# Designing an antibody against a snail receptor domain

The target is the G-protein coupled receptors family 2 profile 1 domain-containing protein of *Biomphalaria glabrata*.

Target sequence: ELIQILVAAAMTQVERIVHSMTVEQREKREQAILACTKAVYDIDPNEIFCNMTIDISCWPPTRANSTVAIQCFEHDGTNPKHKARRHCSENGIWSRIDFTDCFIEDPVVDPVM

Starting antibody Fv, each chain numbered sequentially: VH: DVKLVESGGGLVKLGGSLKLSCAASGFTFSNSVMSWVRQTPEKRLELVAVIKPDGNNKYYPDTVKGRFTISRDNAQNTLYLQMSSLKSEDTALYYCARIDYRMAGAMDYWGQGTTLTVSS VL: DVVMTQTPLSLPVSLGDQASISCRSSQSVDLLDQVTYLHWYLQKPGQSPKLLIYKASNRASGVPDRFSGSGSGTDFTLKISRVEAEDLGVYFCSQSLFRPSTFGGGTKLEIK

The predicted pose of the binder on its target:
Amino acid sequence: ELIQILVAAAMTQVERIVHSMTVEQREKREQAILACTKAVYDIDPNEIFCNMTIDISCWPPTRANSTVAIQCFEHDGTNPKHKARRHCSENGIWSRIDFTDCFIEDPVVDPVM
Amino acid sequence: DVKLVESGGGLVKLGGSLKLSCAASGFTFSNSVMSWVRQTPEKRLELVAVIKPDGNNKYYPDTVKGRFTISRDNAQNTLYLQMSSLKSEDTALYYCARIDYRMAGAMDYWGQGTTLTVSS
Amino acid sequence: DVVMTQTPLSLPVSLGDQASISCRSSQSVDLLDQVTYLHWYLQKPGQSPKLLIYKASNRASGVPDRFSGSGSGTDFTLKISRVEAEDLGVYFCSQSLFRPSTFGGGTKLEIK
Repeated sequence: ELIQILVAAAMTQVERIVHSMTVEQREKREQAILACTKAVYDIDPNEIFCNMTIDISCWPPTRANSTVAIQCFEHDGTNPKHKARRHCSENGIWSRIDFTDCFIEDPVVDPVM
Repeated sequence: DVKLVESGGGLVKLGGSLKLSCAASGFTFSNSVMSWVRQTPEKRLELVAVIKPDGNNKYYPDTVKGRFTISRDNAQNTLYLQMSSLKSEDTALYYCARIDYRMAGAMDYWGQGTTLTVSS
Repeated sequence: DVVMTQTPLSLPVSLGDQASISCRSSQSVDLLDQVTYLHWYLQKPGQSPKLLIYKASNRASGVPDRFSGSGSGTDFTLKISRVEAEDLGVYFCSQSLFRPSTFGGGTKLEIK
């Protein structure tokens, strides 16, 4: 109890967001991280690439000069049917994350007829 | 012009029930995330409930969970808040507000509010 | 819940003065240091709150450019370069990153 309170006070933002997830959401995240981690085996170490990184989501190792898209993380206000994007530069440096599509609500079609 | 008009407030005894309404116009209500926010007599603002366009994805803080139900009628452009088991702490001015997640969850339009008073 | 702390609670000014209002959150509201979930509202006397600034620094539609917001992480500031009579009221900051969204206690901008 006290240890959990002290750890919570020191937690990073990512840890706080993950802690707020349901059990089902955390299980989905763990499965996505596992799949992302396995992508390391597909990388030629002699290529220029951006390293796998894990925040709320897992960004797989990605070749230079390419853009990867992953499912938006599940949180209040995000849409997991859409994708976040990140570009790997020609020098193997990750761009900032593009979350633009994660905040778009899908229209509801009224089935009146 | 976006317009939100709340109604249904009044005086209710402890443990009672009341249903609030919010009439929306000037925007596509069926595409919008809607919320209820209350302002206590001490002037503090508190989120009460959120509902997504499909009417099924809802959120309540623990203070009202199990006692309040947010709902919407997209054909009538109307948002509702069904309140039950009312406590003195529920006395407040209740606003409906639109949430825009492209603005990172800002509440870009608010109604004028309707007052609930819970008396012993 | 994320606690939003505003200072000062009351800010007396003369018309034409610059005004500055502080908001501090109990934890960072910058998602991955990229998107800031911090907003400012103005509640004029007898009115409902209205959105003034979203995402720390973006003015809502129709908000004059004398209002500016800044800050990141846990520390945020709203500035009014030349206070006008229509600017009087209570200013609230709010975060929307962590459930539930929470509001500061308010800063009342009033004439000396």

Every structure here, and every verdict on binding, is computed rather than measured.

## CDR-L1 and CDR-H2

Q: Which word fits the light L32S variant's predicted binding: stronger or weaker?

A: Weaker, by far. In the starting design, our reference, light Leu32 rests against target Asp55, Ile56 and Phe99, and its backbone hydrogen-bonds to target Gln13. With serine, no reliable pose emerges. A small polar group probably cannot cover this largely greasy patch.

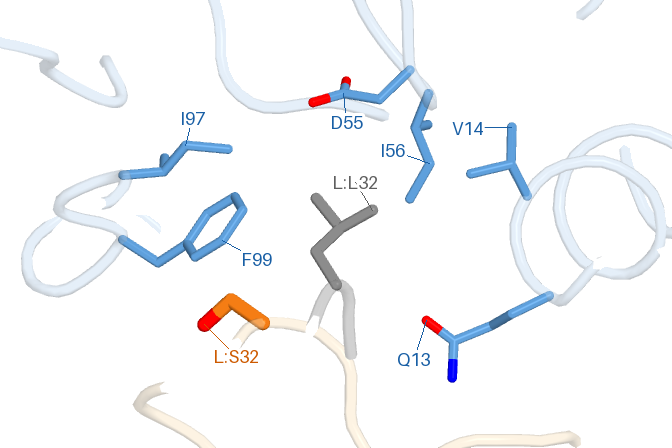
Light L32S, overlaid on the earlier pose near Gln13, Ile56 and Phe99, with the old side chain gray, the new orange and target residues blue. Throughout, dashed lines are the polar contacts of just the one model drawn; the description keeps to bonds found in a majority of the models.

Q: Is the heavy Y59H variant predicted to outperform the reference at binding?

A: Yes, and it becomes the reference. Tyrosine had no lasting contact, and histidine only grazes target Asp76, but the pose shifts. Heavy Lys52 gains a hydrogen bond to the target's His75 backbone, and heavy Tyr101 reaches target Thr78 and Asn79, while heavy Asn31 and Val33 lose their contacts. The benefit may come from this reseating.

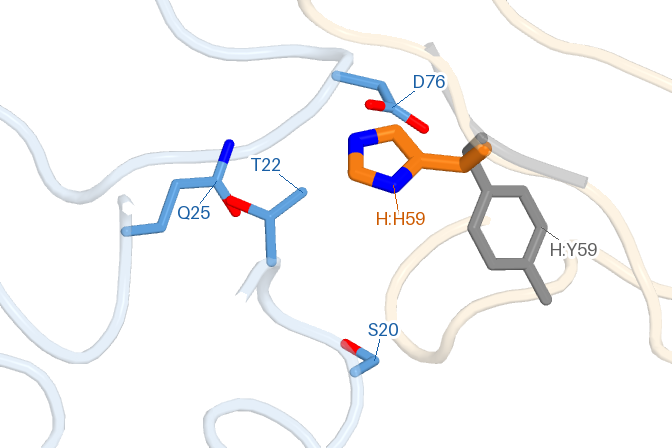
Heavy Y59H near target Gln25 and Asp76, with the old binder overlaid on the new pose.

Q: How would you characterise the impact of light Q34Y on the modelled bound state?

A: It is strongly destabilised. Light Gln34 lies against target Arg96, Ile97 and Phe99 and hydrogen-bonds to the Ile97 backbone. Tyrosine yields no trustworthy pose, perhaps because its rigid ring cannot reproduce the amide's bond.

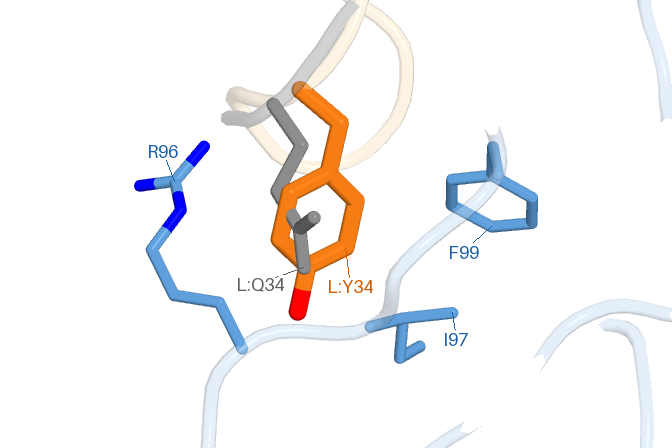
Light Q34Y beside target Arg96, Ile97 and Phe99.

Q: Is the light Q34I variant expected to bind more strongly or more weakly?

A: Much more weakly, again without a dependable pose. Isoleucine is compact and greasy but has no side-chain hydrogen-bond donor. Together, the two swaps suggest that glutamine's reach and amide matter.

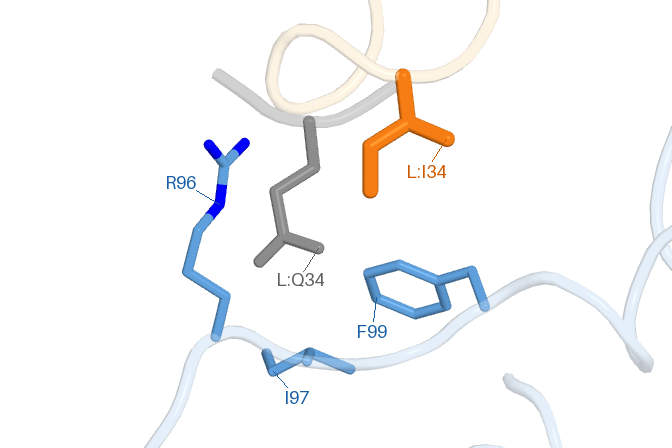
Light Q34I beside target Arg96, Ile97 and Phe99.

Q: Does the light L31I variant beat the reference in predicted binding?

A: No, it falls far short, with no convincing pose. Light Leu31 nestles against target Phe73 and Phe99. Isoleucine is just as large and greasy but branches nearer the backbone, so shape is the likely problem.

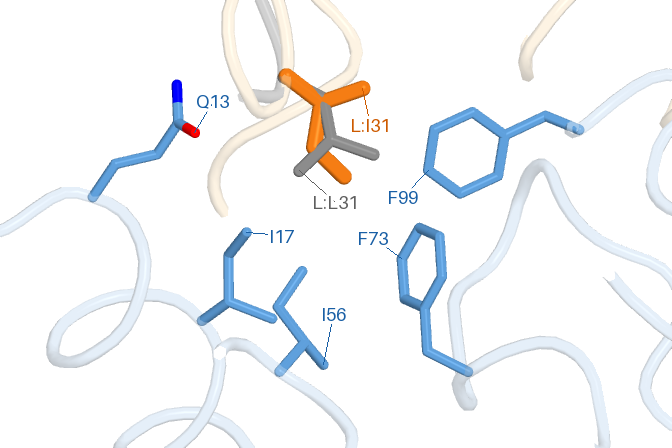
Light L31I near target Ile56, Phe73 and Phe99.

## CDR-H3 and the light loops

Q: What do heavy Y101H, heavy A104G and light D33S together do to the modelled bound state?

A: They destabilise it severely, leaving the pose uncertain. Heavy Tyr101 covered target Gly77, Thr78, Asn79 and Phe103, heavy Ala104 also touched that phenylalanine, and the light Asp33 backbone bonded to target Arg96. Smaller side chains may sacrifice packing, but no single swap can be blamed.

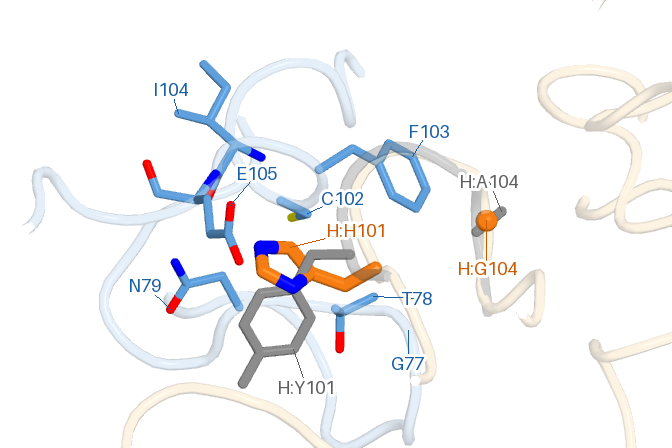
Heavy Y101H and A104G, overlaid on the earlier pose near target Gly77, Asn79 and Phe103.

Q: With heavy Y101R, light L31F and light L32F, is predicted binding stronger or weaker?

A: Far weaker, and no credible pose appears. Arginine replaces the ring lying along target Gly77 to Asn79, while phenylalanines replace the leucines touching target Phe73, Phe99 and Asp55. Crowding is plausible, though the effects cannot be separated.

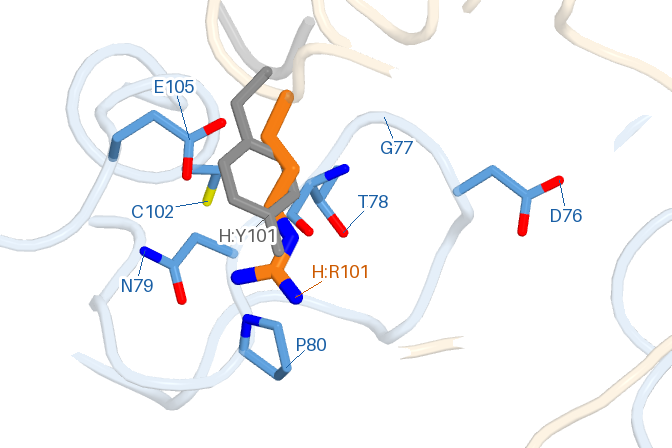
Heavy Y101R near target Asp76, Gly77, Thr78 and Asn79.

Q: Should the variant with light Q27D, L97Q and R99Y outperform the reference?

A: No, it is predicted to underperform badly, with no settled pose. Light Gln27 hydrogen-bonded to target Arg16, light Leu97 lay against target Gln13 and Ile17, and light Arg99 formed a salt bridge with target Asp76. Losing the greasy contact or the positive charge could each hurt.

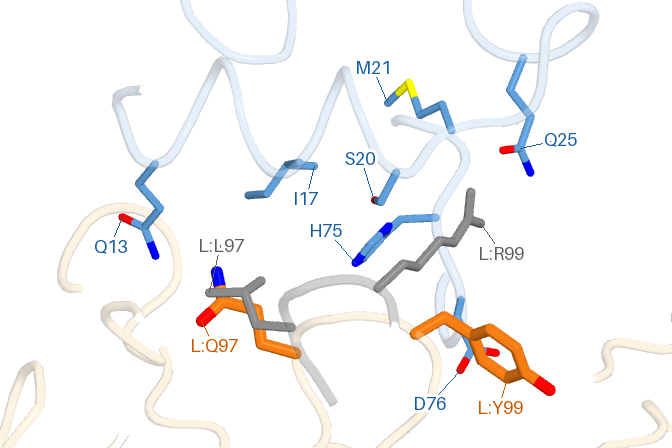
Light R99Y and L97Q near target Gln13, Ile17, Ser20 and Asp76.

Q: How does light L32N affect the computed bound state?

A: It is greatly destabilised, and the pose is unresolved. Light Leu32 here touches target Asp55 and bonds to target Gln13 through its backbone. Asparagine approaches leucine in size, so this result, alongside serine's, suggests that polarity suits the site poorly.

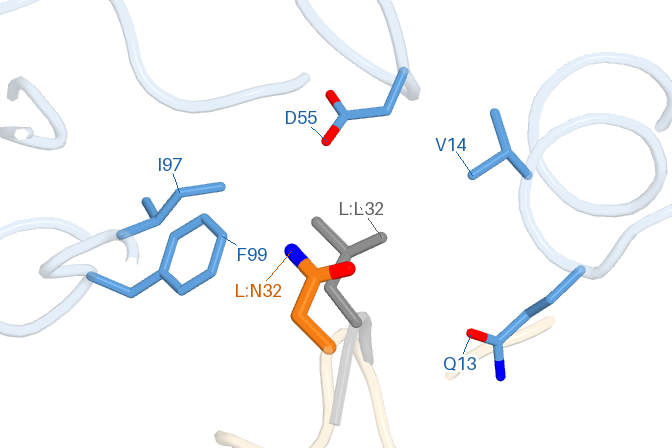
Light L32N near target Gln13, Val14, Asp55 and Phe99.

Q: Stronger or weaker: what is predicted for heavy A104L?

A: Weaker. Leucine touches target Phe103 as alanine did, and light Leu32 regains target Phe99. However, heavy Lys52 loses its bond to the target's His75 backbone, and heavy Tyr101 leaves target Thr78 and Asn79. The extra bulk may nudge the heavy chain off that loop.

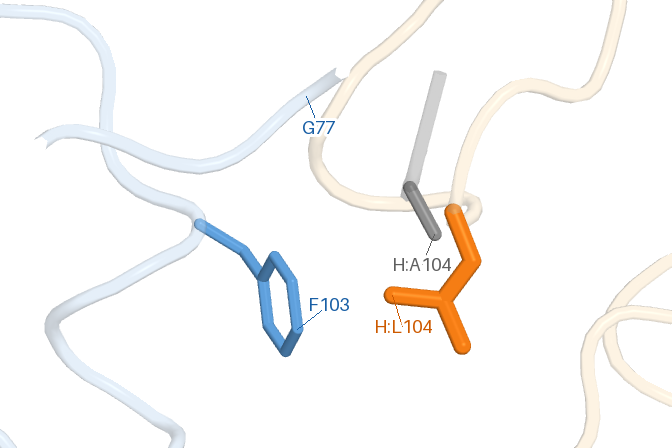
Heavy A104L beside target Gly77 and Phe103.

Q: Does the heavy D100I variant outperform the reference in modelled binding?

A: Yes, and it takes over as the reference. Aspartate made no stable contact, and isoleucine merely brushes target Glu105. Yet the backbones of heavy Tyr101 and Arg102 now hydrogen-bond to that glutamate, and light Arg99 gains a salt bridge with target Glu74. Removing a negative charge probably lets the loop settle against this acidic surface.

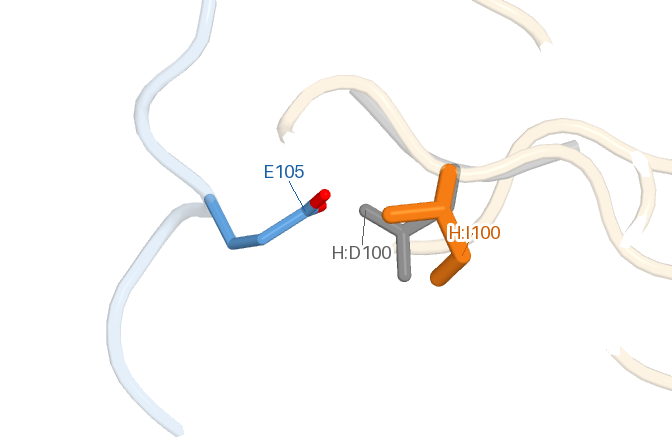
Heavy D100I beside target Glu105.

## CDR-L1 and its neighbours

Q: How would you describe the predicted effect of light L32W on the bound state?

A: It is destabilised. In this reference, light Leu32's only steady contact is its backbone bond to target Gln13. Tryptophan gives that up and spreads over target Asp55, Ile56, Ile97 and Phe99. Meanwhile light Leu31 and Val35 lose target Phe99, and light Gln34 loses its packing against target Ile97. The large ring seems to gain contact at its neighbours' expense.

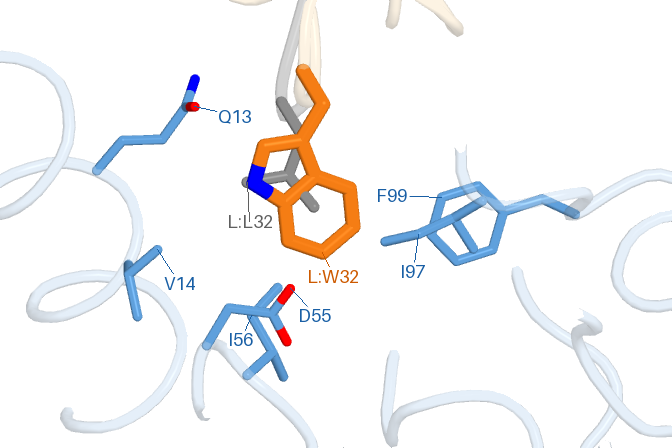
Light L32W near target Asp55, Ile56, Ile97 and Phe99.

Q: Do light D33E, Y37L and S101R make predicted binding stronger or weaker?

A: Stronger, and all three enter the reference. The swapped sites hardly explain it. Light position 33 loses its backbone bond to target Arg96, light Leu37 only skims target His75 where tyrosine covered His75 and Phe103, and light Arg101 makes a faint new contact with target Asp76. Elsewhere, heavy His59 now hydrogen-bonds to that aspartate and heavy Thr28 meets target Val108. Added positive charge may help, but no swap is isolated.

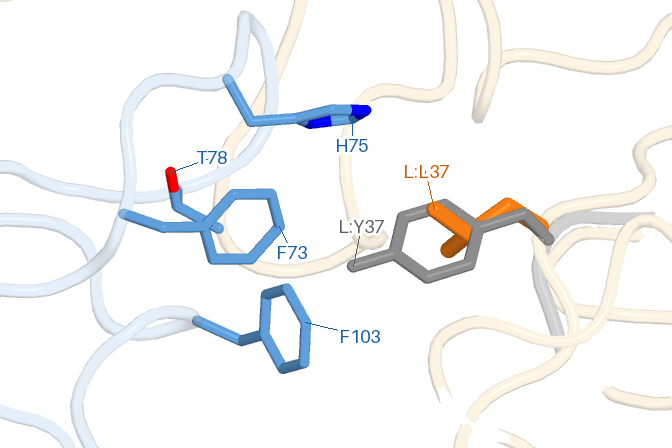
Light Y37L near target Phe73, His75 and Phe103.

Q: Is the variant with heavy R102K, light L32V and light E33N expected to outbind the reference?

A: No, it underperforms. Lysine keeps arginine's contacts with target Glu105, and asparagine stays marginal at target Arg96. Valine retains the backbone bond to target Gln13 but trades target Asp55 and Ile56 for Phe99, and heavy Thr28 loses target Val108. Valine's shorter reach is one possible cause.

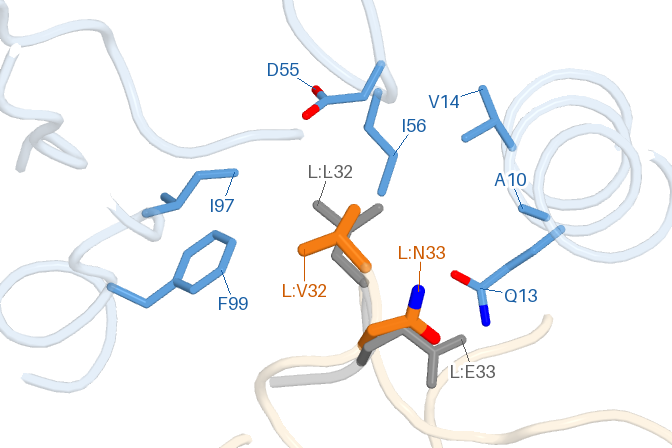
Light L32V and E33N near target Gln13, Asp55, Ile56 and Phe99.

Q: What does light L31S do to the modelled bound state?

A: It destabilises it sharply. Serine abandons leucine's packing against target Phe73 and Phe99 and scarcely reaches target His75. Despite some new contacts elsewhere, heavy Lys52 and Asn57 lose hydrogen bonds to target His75 and Gln25. Considering the isoleucine result too, this site appears to need both leucine's greasy bulk and its shape.

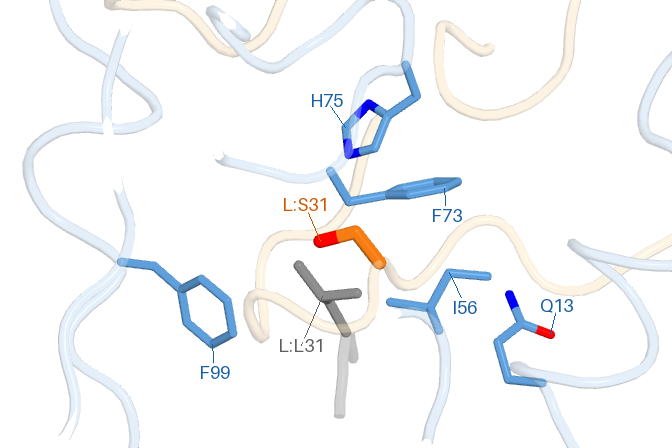
Light L31S near target Phe73, His75 and Phe99.

Q: For heavy R102G with light D30Y and L32P, is computed binding stronger or weaker?

A: Weaker. Glycine keeps the backbone bond to target Glu105 but loses the packing, and tyrosine preserves the backbone bond to target Gln13. Proline, lacking a backbone NH, touches that glutamine without bonding and leaves target Asp55 and Ile56. Heavy Tyr101 also loses target Phe103. Any of the swaps may contribute.

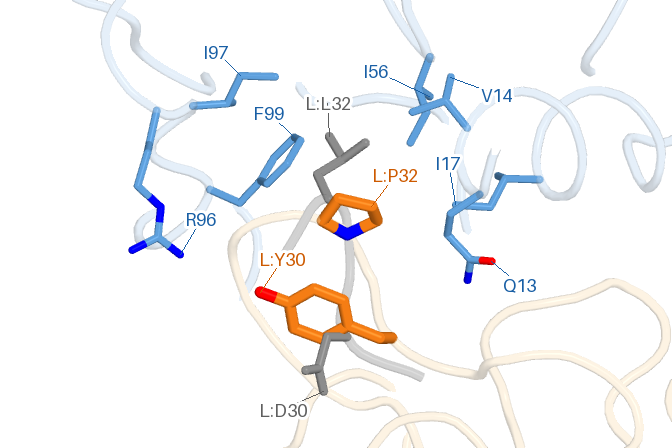
Light L32P and D30Y near target Gln13, Ile56 and Phe99.

## What the target wants

The best design carries heavy Y59H and D100I with light D33E, Y37L and S101R. It has a confidently modelled interface and is predicted to bind far better than the start.

Its sequence: VH: DVKLVESGGGLVKLGGSLKLSCAASGFTFSNSVMSWVRQTPEKRLELVAVIKPDGNNKHYPDTVKGRFTISRDNAQNTLYLQMSSLKSEDTALYYCARIIYRMAGAMDYWGQGTTLTVSS VL: DVVMTQTPLSLPVSLGDQASISCRSSQSVDLLEQVTLLHWYLQKPGQSPKLLIYKASNRASGVPDRFSGSGSGTDFTLKISRVEAEDLGVYFCSQSLFRPRTFGGGTKLEIK

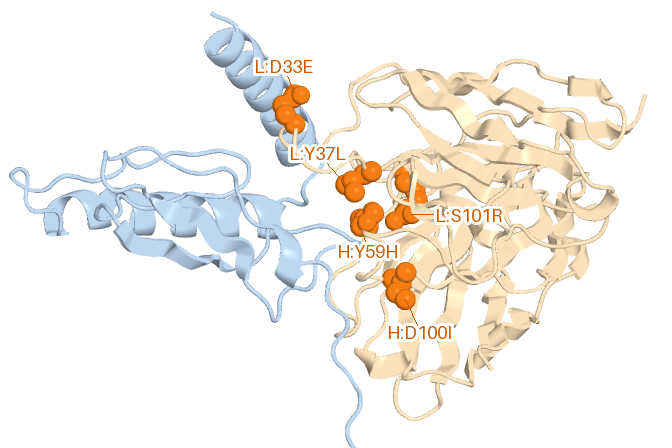
The final complex, with the target pale blue, the binder pale orange and side chains that differ from the start as orange spheres.

At the target's greasy patch around Ile56, Phe73 and Phe99, the predictions favor leucines at light 31 and 32, with light Gln34 bonding to the target's Ile97 backbone. Every variant altering these positions fares worse, whether the replacement is polar, bulkier or differently branched.

Around target Glu74 and Asp76, they favor positive charges and hydrogen-bond donors, as at heavy Lys52, heavy His59 and light Arg99. Toward target Phe103 and Glu105, they favor uncharged isoleucine at heavy 100 and small alanine at heavy 104, so avoid an acid at the former and bulk at the latter.

Heavy Tyr101, along the target's loop, and light Leu97, against its Gln13–Ile17 helix, also look worth keeping, although they and light Arg99 are altered only alongside other swaps. The predicted gains all come from the margins of the interface, with its central side chains left in place.